Engineer: The target is an antibiotic biosynthesis monooxygenase from Acinetobacter, and the design is a 79-residue minibinder.

Target sequence: MFIAIYRFKIHVGMEADFIRAWKVRTEGIYLLLGSLGSRLHKETKTDDYIGYAQWPTQEIWENTQFNLLNSDTYPDYKKAGEMMKKTIKHSETILELEVEADYLHKFPFAFI

Starting binder: QKFPYKFDSAEEVKGRLAQAMYLYGERLFEENPGASLDEVADEAVAYVKRVSGQDFSDATLKELYLEFYAKAEAIRAQQ

The two are predicted to dock like this:
């Protein structure tokens, strides 16, 4: 299982719009693009948000065409993508990880 | 043109649809706290049919949502 970790720097005052758009966009990524789930975190000592995403393999993640959610076929995902772009000052993939050992409790990712 | 991503089994597809419906439903409850579970379930079914292109019946999808919802709420109640 592959993990991607993202850092998001958000324009001051646009945090609620970012979180809302991230939720909508992430539903599309999970439903349509093969993600195994995600979590968004507020980093406790900065103004930044940290995204955590699970994927079956690094190859699936690297070859994912996220821009397919920008089509008119998916107007809600397209609108969410536009809002994310507007709200994000800077974003970066900061870590690319393979799971070496997994001691997390089994539960659906949506409960947090 | 070959989207969405193809999953390995029908069981995997059903699990993902159930979780996606649950996530959508939670956004609906946030927007309308007075909504009934039955109304939210119908909207969640419509949502995943609209976006996923999967050919499951409304009854099958609604059962998946309600089962997932019940399990999710039971786990949440233990926290």
């Amino acid at each position: 299982m592959f993990i991607a970790i993202y850092r998001f720097k958000i324009h001051v005052g646009m945090e609620a719009d970012f979180i809302r758009a991230w939720k909508v966009r992430t539903e599309g990524i999970y439903l349509l693009l093969g993600s195994l789930g995600s979590r968004l975190h507020k980093e406790t000592k900065t103004d930044d948000y940290i995204g955590y995403a699970q994927w079956p393999t690094q190859e699936i993640w690297e070859n994912t065409q996220f821009n397919l959610l920008n089509s008119d076929t998916y107007p809600d995902y397209k609108k969410a993508g536009e809002m994310m772009k507007k709200t994000i000052k800077h974003s970066e993939t900061i870590l690319e990880l393979e799971v070496e050992a997994d001691y997390l409790h089994k539960f659906p990712f949506a409960f947090i | 043109q070959k989207f969405p991503y193809k999953f390995d089994s029908a069981e995997e597809v059903k699990g993902r649809l159930a979780q996606a419906m649950y996530l959508y439903g939670e956004r609906l409850f946030e927007e309308n706290p007075g909504a009934s579970l039955d109304e939210v379930a119908d909207e969640a079914v419509a949502y995943v049919k609209r976006v996923s292109g999967q050919d499951f019946s409304d009854a099958t999808l609604k059962e998946l949502y309600l089962e997932f919802y019940a399990k999710a709420e039971a786990i949440r109640a233990q926290q």

What is the site like?

Analyst: It centres on a target helix bearing charged Lys23 and Glu27, then Tyr30 and Leu31, and extends to the following loop and nearby segments, including the C-terminal tail. All structures and outcomes here are computed, with no experimental support.

Engineer: The first candidate puts glutamine in place of Glu30, in the binder's first helix. Where does it land relative to the start?

Analyst: Below it in predicted binding. Glu30 forms a salt bridge with target Lys23. The candidate cannot be placed reliably, but glutamine is similar in size and neutral, so the missing charge probably matters.

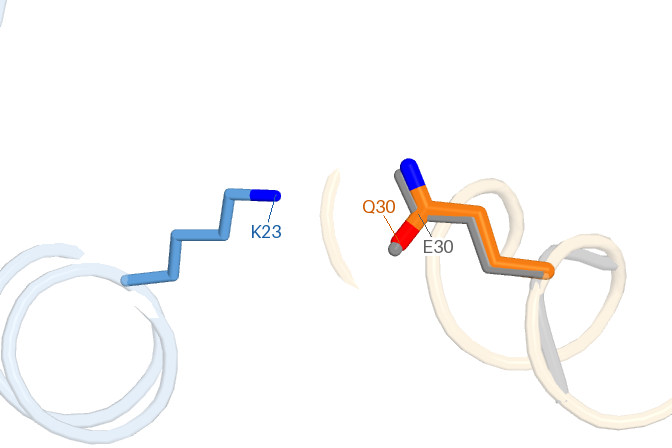
Glutamine (orange) in place of Glu30 (gray), overlaid on the earlier pose, with target Lys23 (blue). Here and below, any dashes link polar atoms that lie close in one sampled model; some don't hold up in repeat predictions, and the text doesn't count them.

Engineer: How does glutamate in place of Leu17, with leucine for Phe68 and serine for Ala72, stack up?

Analyst: Behind the start, by prediction. Binder Leu17 and Ala72 only graze target Leu31 and Phe111 respectively, and Phe68 has no consistent partner. With the new arrangement uncertain, the contacts don't explain the loss.

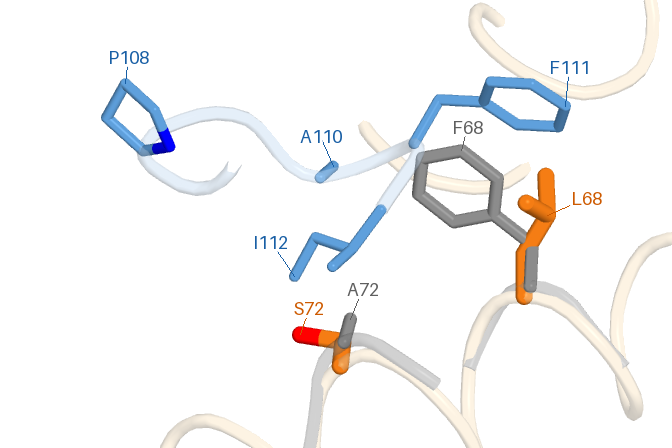
Leucine and serine in place of Phe68 and Ala72, with target Pro108 and Phe111.

Engineer: Does lysine in place of Glu30 leave less affinity than the start has?

Analyst: Yes, far less is predicted. No dependable pose emerges, but a positive charge would face target Lys23. Repulsion could explain why reversing the charge costs more than removing it.

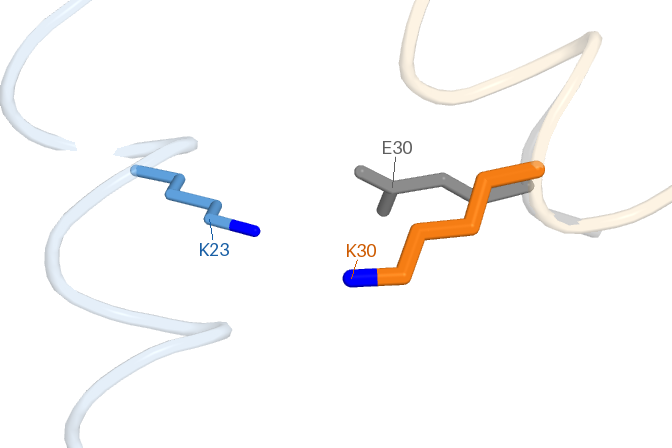
Lysine in place of Glu30, overlaid on the earlier pose beside target Lys23.

Engineer: Where does a candidate land with tyrosine in place of Arg16, isoleucine for Arg27 and lysine for Tyr47?

Analyst: Far below the start in the predictions. Binder Arg16 hydrogen-bonds to the target backbone at Tyr30 and Ser35, while Arg27 and Tyr47 both engage target Glu27. The new contacts are unresolved, and no single mutation can take the blame.

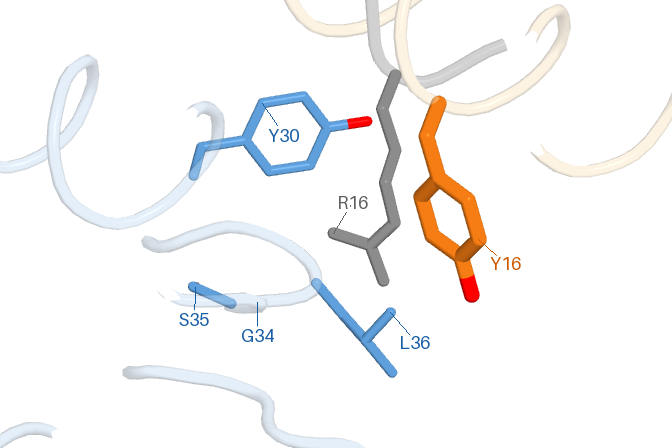
Tyrosine in place of Arg16, with target Tyr30, Gly34 and Ser35.

Engineer: How does tryptophan in place of Tyr47, in the binder's second helix, compare on binding?

Analyst: It is predicted far ahead, and becomes the best design so far. Tyrosine hydrogen-bonds to target Glu27 and Tyr77, whereas tryptophan rests against target Glu27, Leu31 and Tyr74. Its larger ring probably buries enough nonpolar surface to outweigh those bonds. Other contacts shift too: binder Tyr24 meets target Glu27, and binder Val51 leaves target Tyr77.

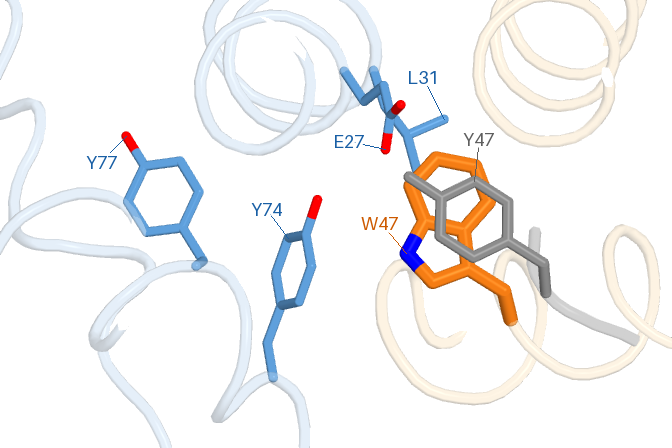
Tryptophan in place of Tyr47, with target Glu27, Leu31, Tyr74 and Tyr77.

Engineer: With that tryptophan carried forward, does phenylalanine in place of Arg27 cost affinity?

Analyst: Yes, the computed loss is large. Arg27, in the binder's first helix, lies against target Lys23 and Val24 and pairs with Glu27. The candidate has no trustworthy pose, but losing that salt bridge seems to outweigh any relief from the like charge of nearby target Arg20.

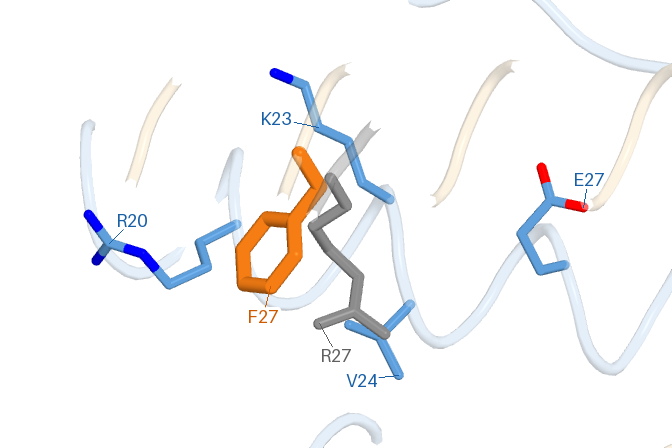
Phenylalanine in place of Arg27, with target Arg20, Lys23, Val24 and Glu27.

Engineer: Where does threonine in place of Arg16 land, together with arginine for Leu23 and isoleucine for Lys71?

Analyst: Far below the best design so far, as modelled, and its placement is unclear. Binder Leu23 and Lys71 hardly meet the target. Threonine is probably too short for Arg16's hydrogen bonds, though the other mutations may contribute.

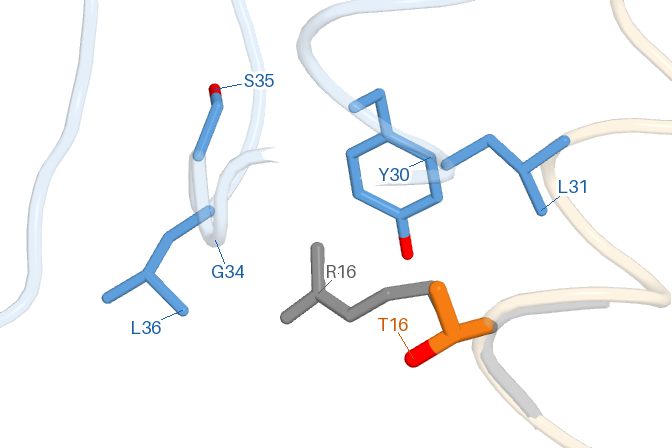
Threonine in place of Arg16, overlaid on the earlier pose with target Tyr30 and Ser35.

Engineer: How does histidine in place of Arg16 stack up, with phenylalanine for both Arg27 and Ile75?

Analyst: Far behind on predicted binding, with no settled pose. The Arg27 mutation is already very costly alone, so this says little about histidine, or about changing binder Ile75 where it touches target Phe111.

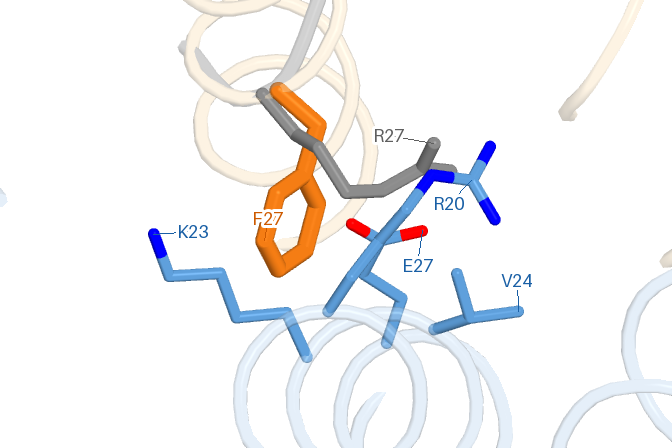
Phenylalanine in place of Arg27, overlaid on the earlier pose with target Lys23 and Glu27.

Engineer: Does the binder retain less affinity with arginine in place of Gln19, in its first helix?

Analyst: No, it is predicted to hold more, and the mutation is carried forward. Glutamine hydrogen-bonds to target Tyr30. Arginine gives up that bond but still leans on Tyr30, and it reaches target Ile112, hydrogen-bonding to its backbone. That link to the tail plausibly supplies the gain.

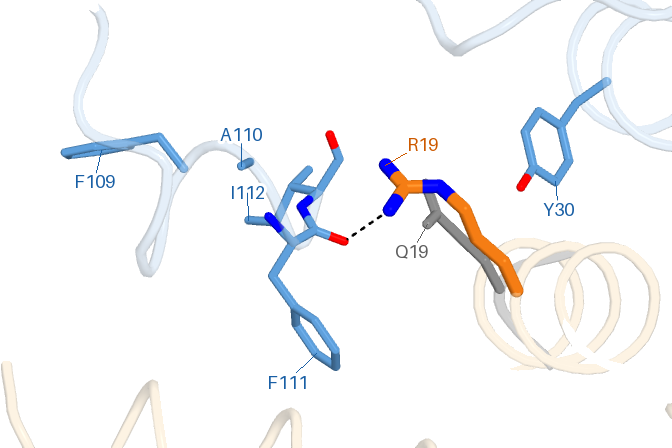
Arginine in place of Gln19, with target Tyr30 and Ile112.

Engineer: Take phenylalanine in place of Gln1, histidine for Arg16 and serine for Arg50. Where does that fall?

Analyst: Far below the best design so far, by computation. Binder Gln1 touches target Leu68, and Arg50 only brushes target Thr73. Losing Arg16's hydrogen bonds is again a suspect, but that mutation isn't isolated and the new geometry is uncertain.

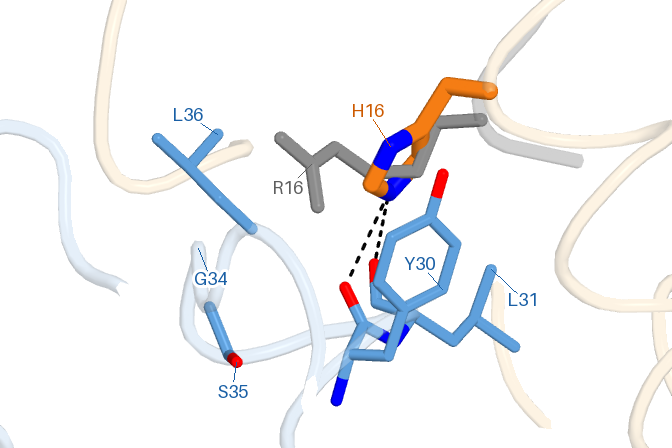
Histidine in place of Arg16, with target Tyr30 and Ser35.

Engineer: How does a candidate fare with tyrosine in place of Phe7, glutamine back for Arg19 and methionine for Leu23?

Analyst: It comes out ahead in predicted binding, so all three are kept. In the binder's opening loop, Phe7 has no stable contact at this stage, whereas tyrosine hydrogen-bonds to the target backbone at Tyr30, Leu31 and Gly34. Binder Leu23 touches target Tyr30, while flexible methionine also covers Thr26 and Glu27. Together these gains appear to outweigh losing the link to target Ile112.

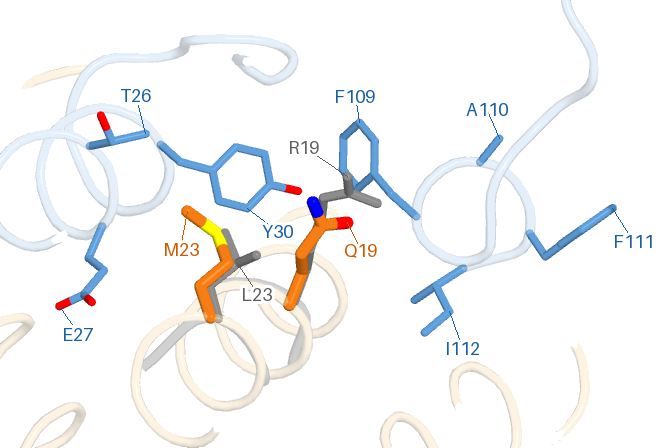
Glutamine and methionine in place of Arg19 and Leu23, with target Thr26, Glu27, Tyr30 and Ile112.

Engineer: Is less affinity retained with lysine in place of Glu31, proline for Arg50 and methionine for Val51?

Analyst: Yes, much less is expected. Binder Glu31 forms a salt bridge with target Arg20, and Val51 sits against target Tyr74. Lysine could repel that arginine and proline could disrupt the second helix, though there is no reliable structure to show either.

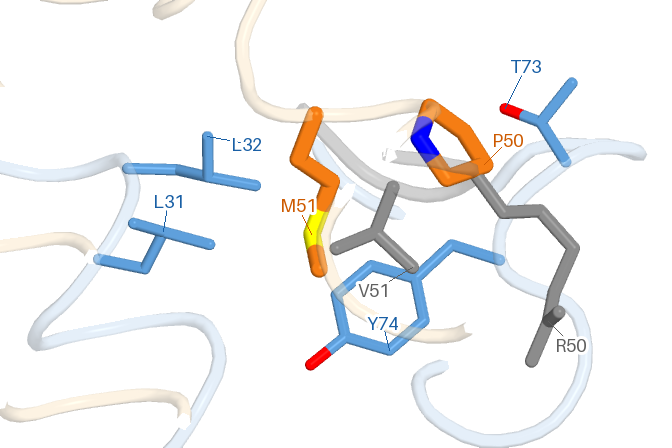
Proline and methionine in place of Arg50 and Val51, overlaid on the earlier pose with target Thr73 and Tyr74.

Engineer: Where does aspartate in place of Phe3 land, alongside glutamine for Ala20 and asparagine for Ser52?

Analyst: Far below the best design so far in the modelling. Binder Phe3 covers target Leu31 and Leu32, Ala20 also meets Leu31, and Ser52 skims both. The candidate's pose is undetermined, but these polar replacements probably suit the leucine patch poorly.

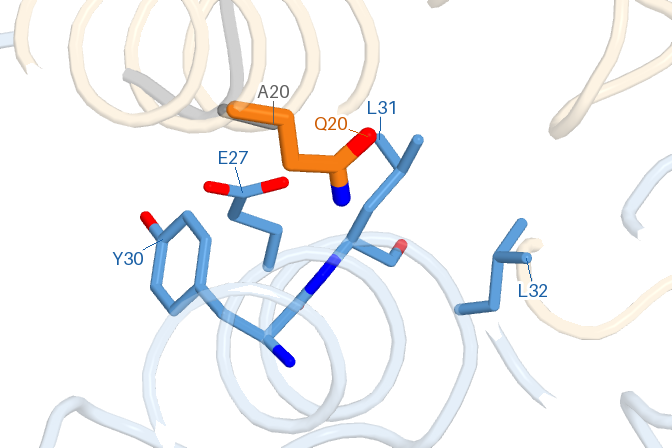
Glutamine in place of Ala20, overlaid on the earlier pose with target Tyr30, Leu31 and Leu32.

Engineer: How does glutamine in place of Phe68, in the binder's third helix, measure up?

Analyst: Roughly level in predicted binding, so phenylalanine stays. Its ring now lies against target Pro108 and Phe109, while glutamine hydrogen-bonds to the Phe109 backbone. One interaction seems to compensate for the other.

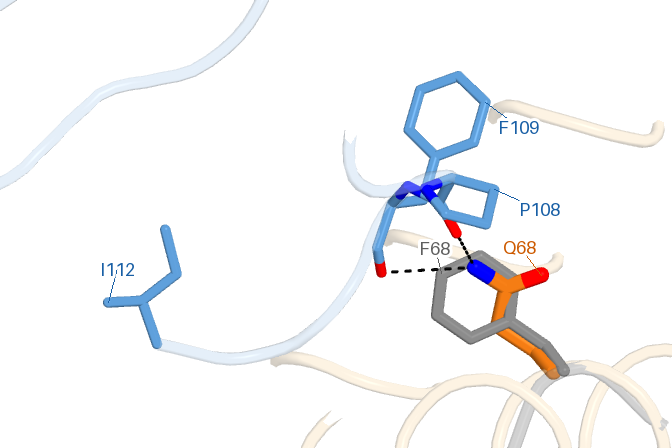
Glutamine in place of Phe68, with target Pro108 and Phe109.

Engineer: Does affinity drop with histidine in place of Tyr24, tryptophan for Arg27 and isoleucine for Phe68?

Analyst: Yes, the predicted drop is steep. Histidine keeps contact with target Glu27 and adds a hydrogen bond. Tryptophan, however, touches only target Lys23, losing the Glu27 salt bridge, and isoleucine has no lasting hold on the tail. This fits a need for binder Arg27, without isolating it.

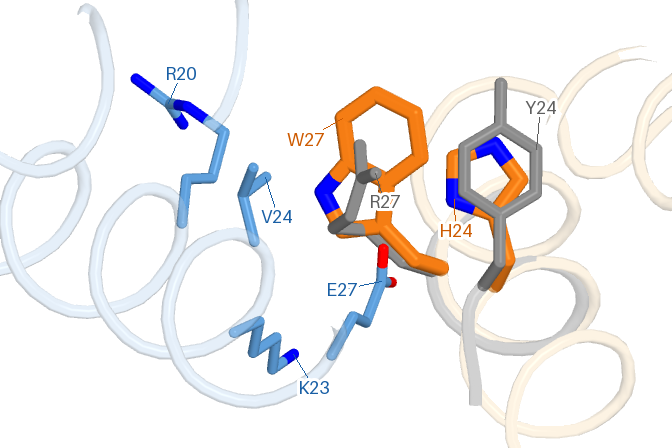
Histidine and tryptophan in place of Tyr24 and Arg27, with target Lys23 and Glu27.

Engineer: Where does tryptophan in place of Val48 rank, with serine for Arg50 and valine for Ile75?

Analyst: Far below the best design so far, by prediction, with no clear docking position. Binder Val48 sits against target Leu31, where tryptophan may be too bulky. Shortening binder Ile75 could also loosen its contact with target Phe111.

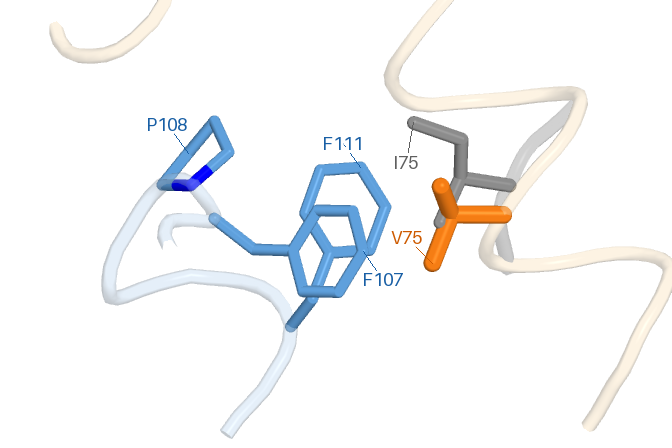
Valine in place of Ile75, with target Phe107, Pro108 and Phe111.

Engineer: How does arginine in place of Glu26, in the binder's first helix, stack up?

Analyst: About level as computed, and it is not kept. Glutamate has no regular target partner, while arginine hydrogen-bonds to the backbone of target Ile112. Losses elsewhere, including binder Phe3 against target Leu31 and binder Ile75 against target Phe111, may cancel the benefit.

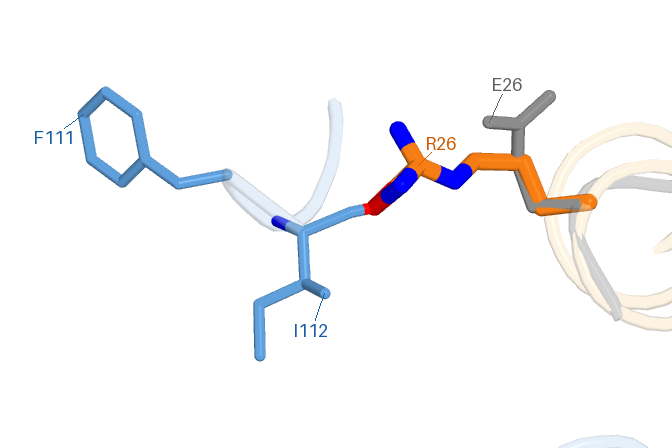
Arginine in place of Glu26, with target Phe111 and Ile112.

Engineer: Does a candidate hold less affinity with valine in place of both Tyr5 and Ala20, and phenylalanine for Trp47?

Analyst: Yes, far less in the predictions. Binder Val5 lacks the tyrosine's contact with target Ile60 and its backbone hydrogen bond to Leu32. Phe47 keeps target Tyr74 but loses Glu27 and Leu31. Binder Val20 touches more of the target helix than alanine does, yet the smaller side chains at the other positions may cost more than that adds.

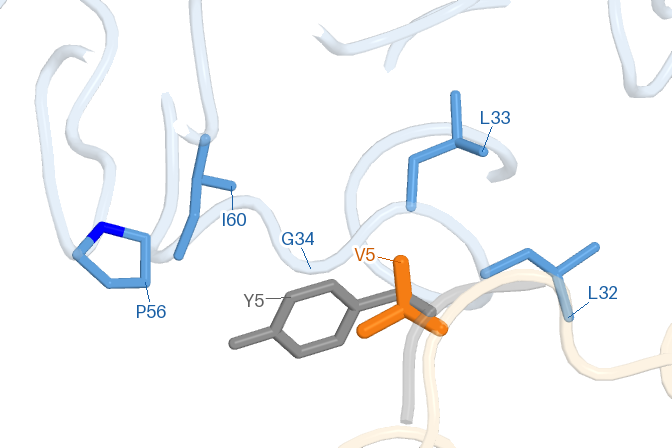
Valine in place of Tyr5, with target Leu32, Leu33, Gly34 and Ile60.

Engineer: Where does phenylalanine in place of Tyr7 land, with tyrosine for Met23 and phenylalanine for Tyr65?

Analyst: Far below the best design so far in modelled binding. Without its hydroxyl, binder residue 7 loses its hydrogen bonds to the target backbone. Binder Tyr23 keeps target Tyr30 but misses Thr26 and Glu27. Position 65 has no steady contact either way, so the first two mutations are the likelier causes.

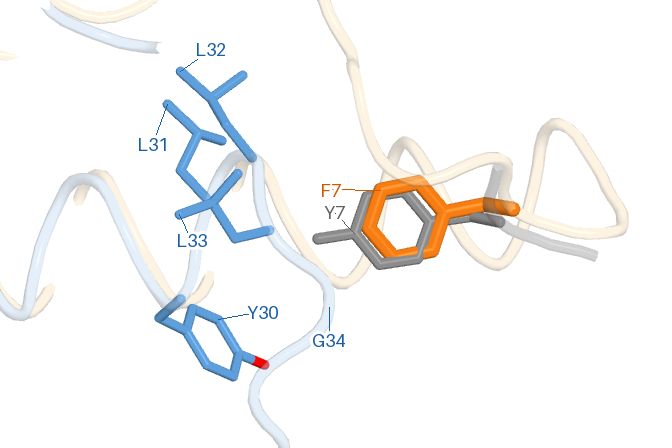
Phenylalanine in place of Tyr7, with target Tyr30, Leu31 and Gly34.

Engineer: Which design is best overall?

Analyst: The one with tyrosine in place of Phe7, methionine in place of Leu23 and tryptophan in place of Tyr47. It is predicted to bind far better than the start, and its interface is modelled with confidence.

Its sequence: QKFPYKYDSAEEVKGRLAQAMYMYGERLFEENPGASLDEVADEAVAWVKRVSGQDFSDATLKELYLEFYAKAEAIRAQQ

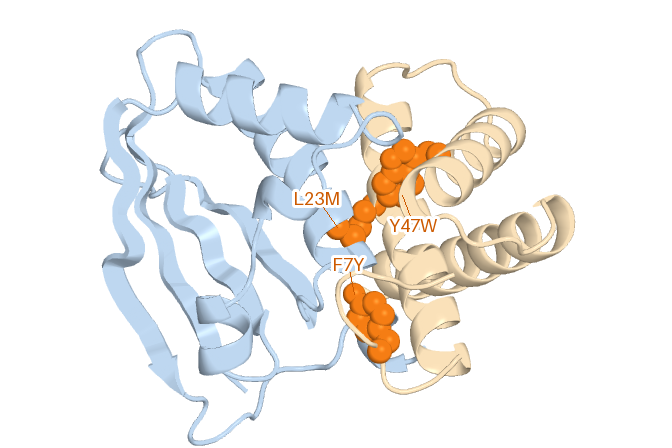
The whole complex, with the target pale blue, the binder pale orange and side chains that differ from the start as orange spheres.

Engineer: What does this target want from a binder?

Analyst: The predictions favor nonpolar cover around target Leu31. The clearest case is tryptophan at binder position 47, with Phe3, Ala20 and Val48 sharing that patch. They also favor matched charges: binder Arg27 against target Glu27, binder Glu30 against target Lys23 and, less certainly, binder Glu31 against target Arg20.

The target backbone from Tyr30 to Ser35 appears to suit hydrogen-bonding side chains with reach, such as binder Tyr7 and Arg16, while binder Met23 fits along the target helix. Those preferences rest on combined mutations. Contacts with the target's tail look more flexible: arginine at binder position 19 helps but is dispensable, and positions 26 and 68 tolerate arginine and glutamine respectively.

The predictions argue against neutralizing or reversing the paired charges and, more tentatively, against replacing binder Arg16, shrinking the interface aromatics or facing the target's leucine patch with strongly polar side chains.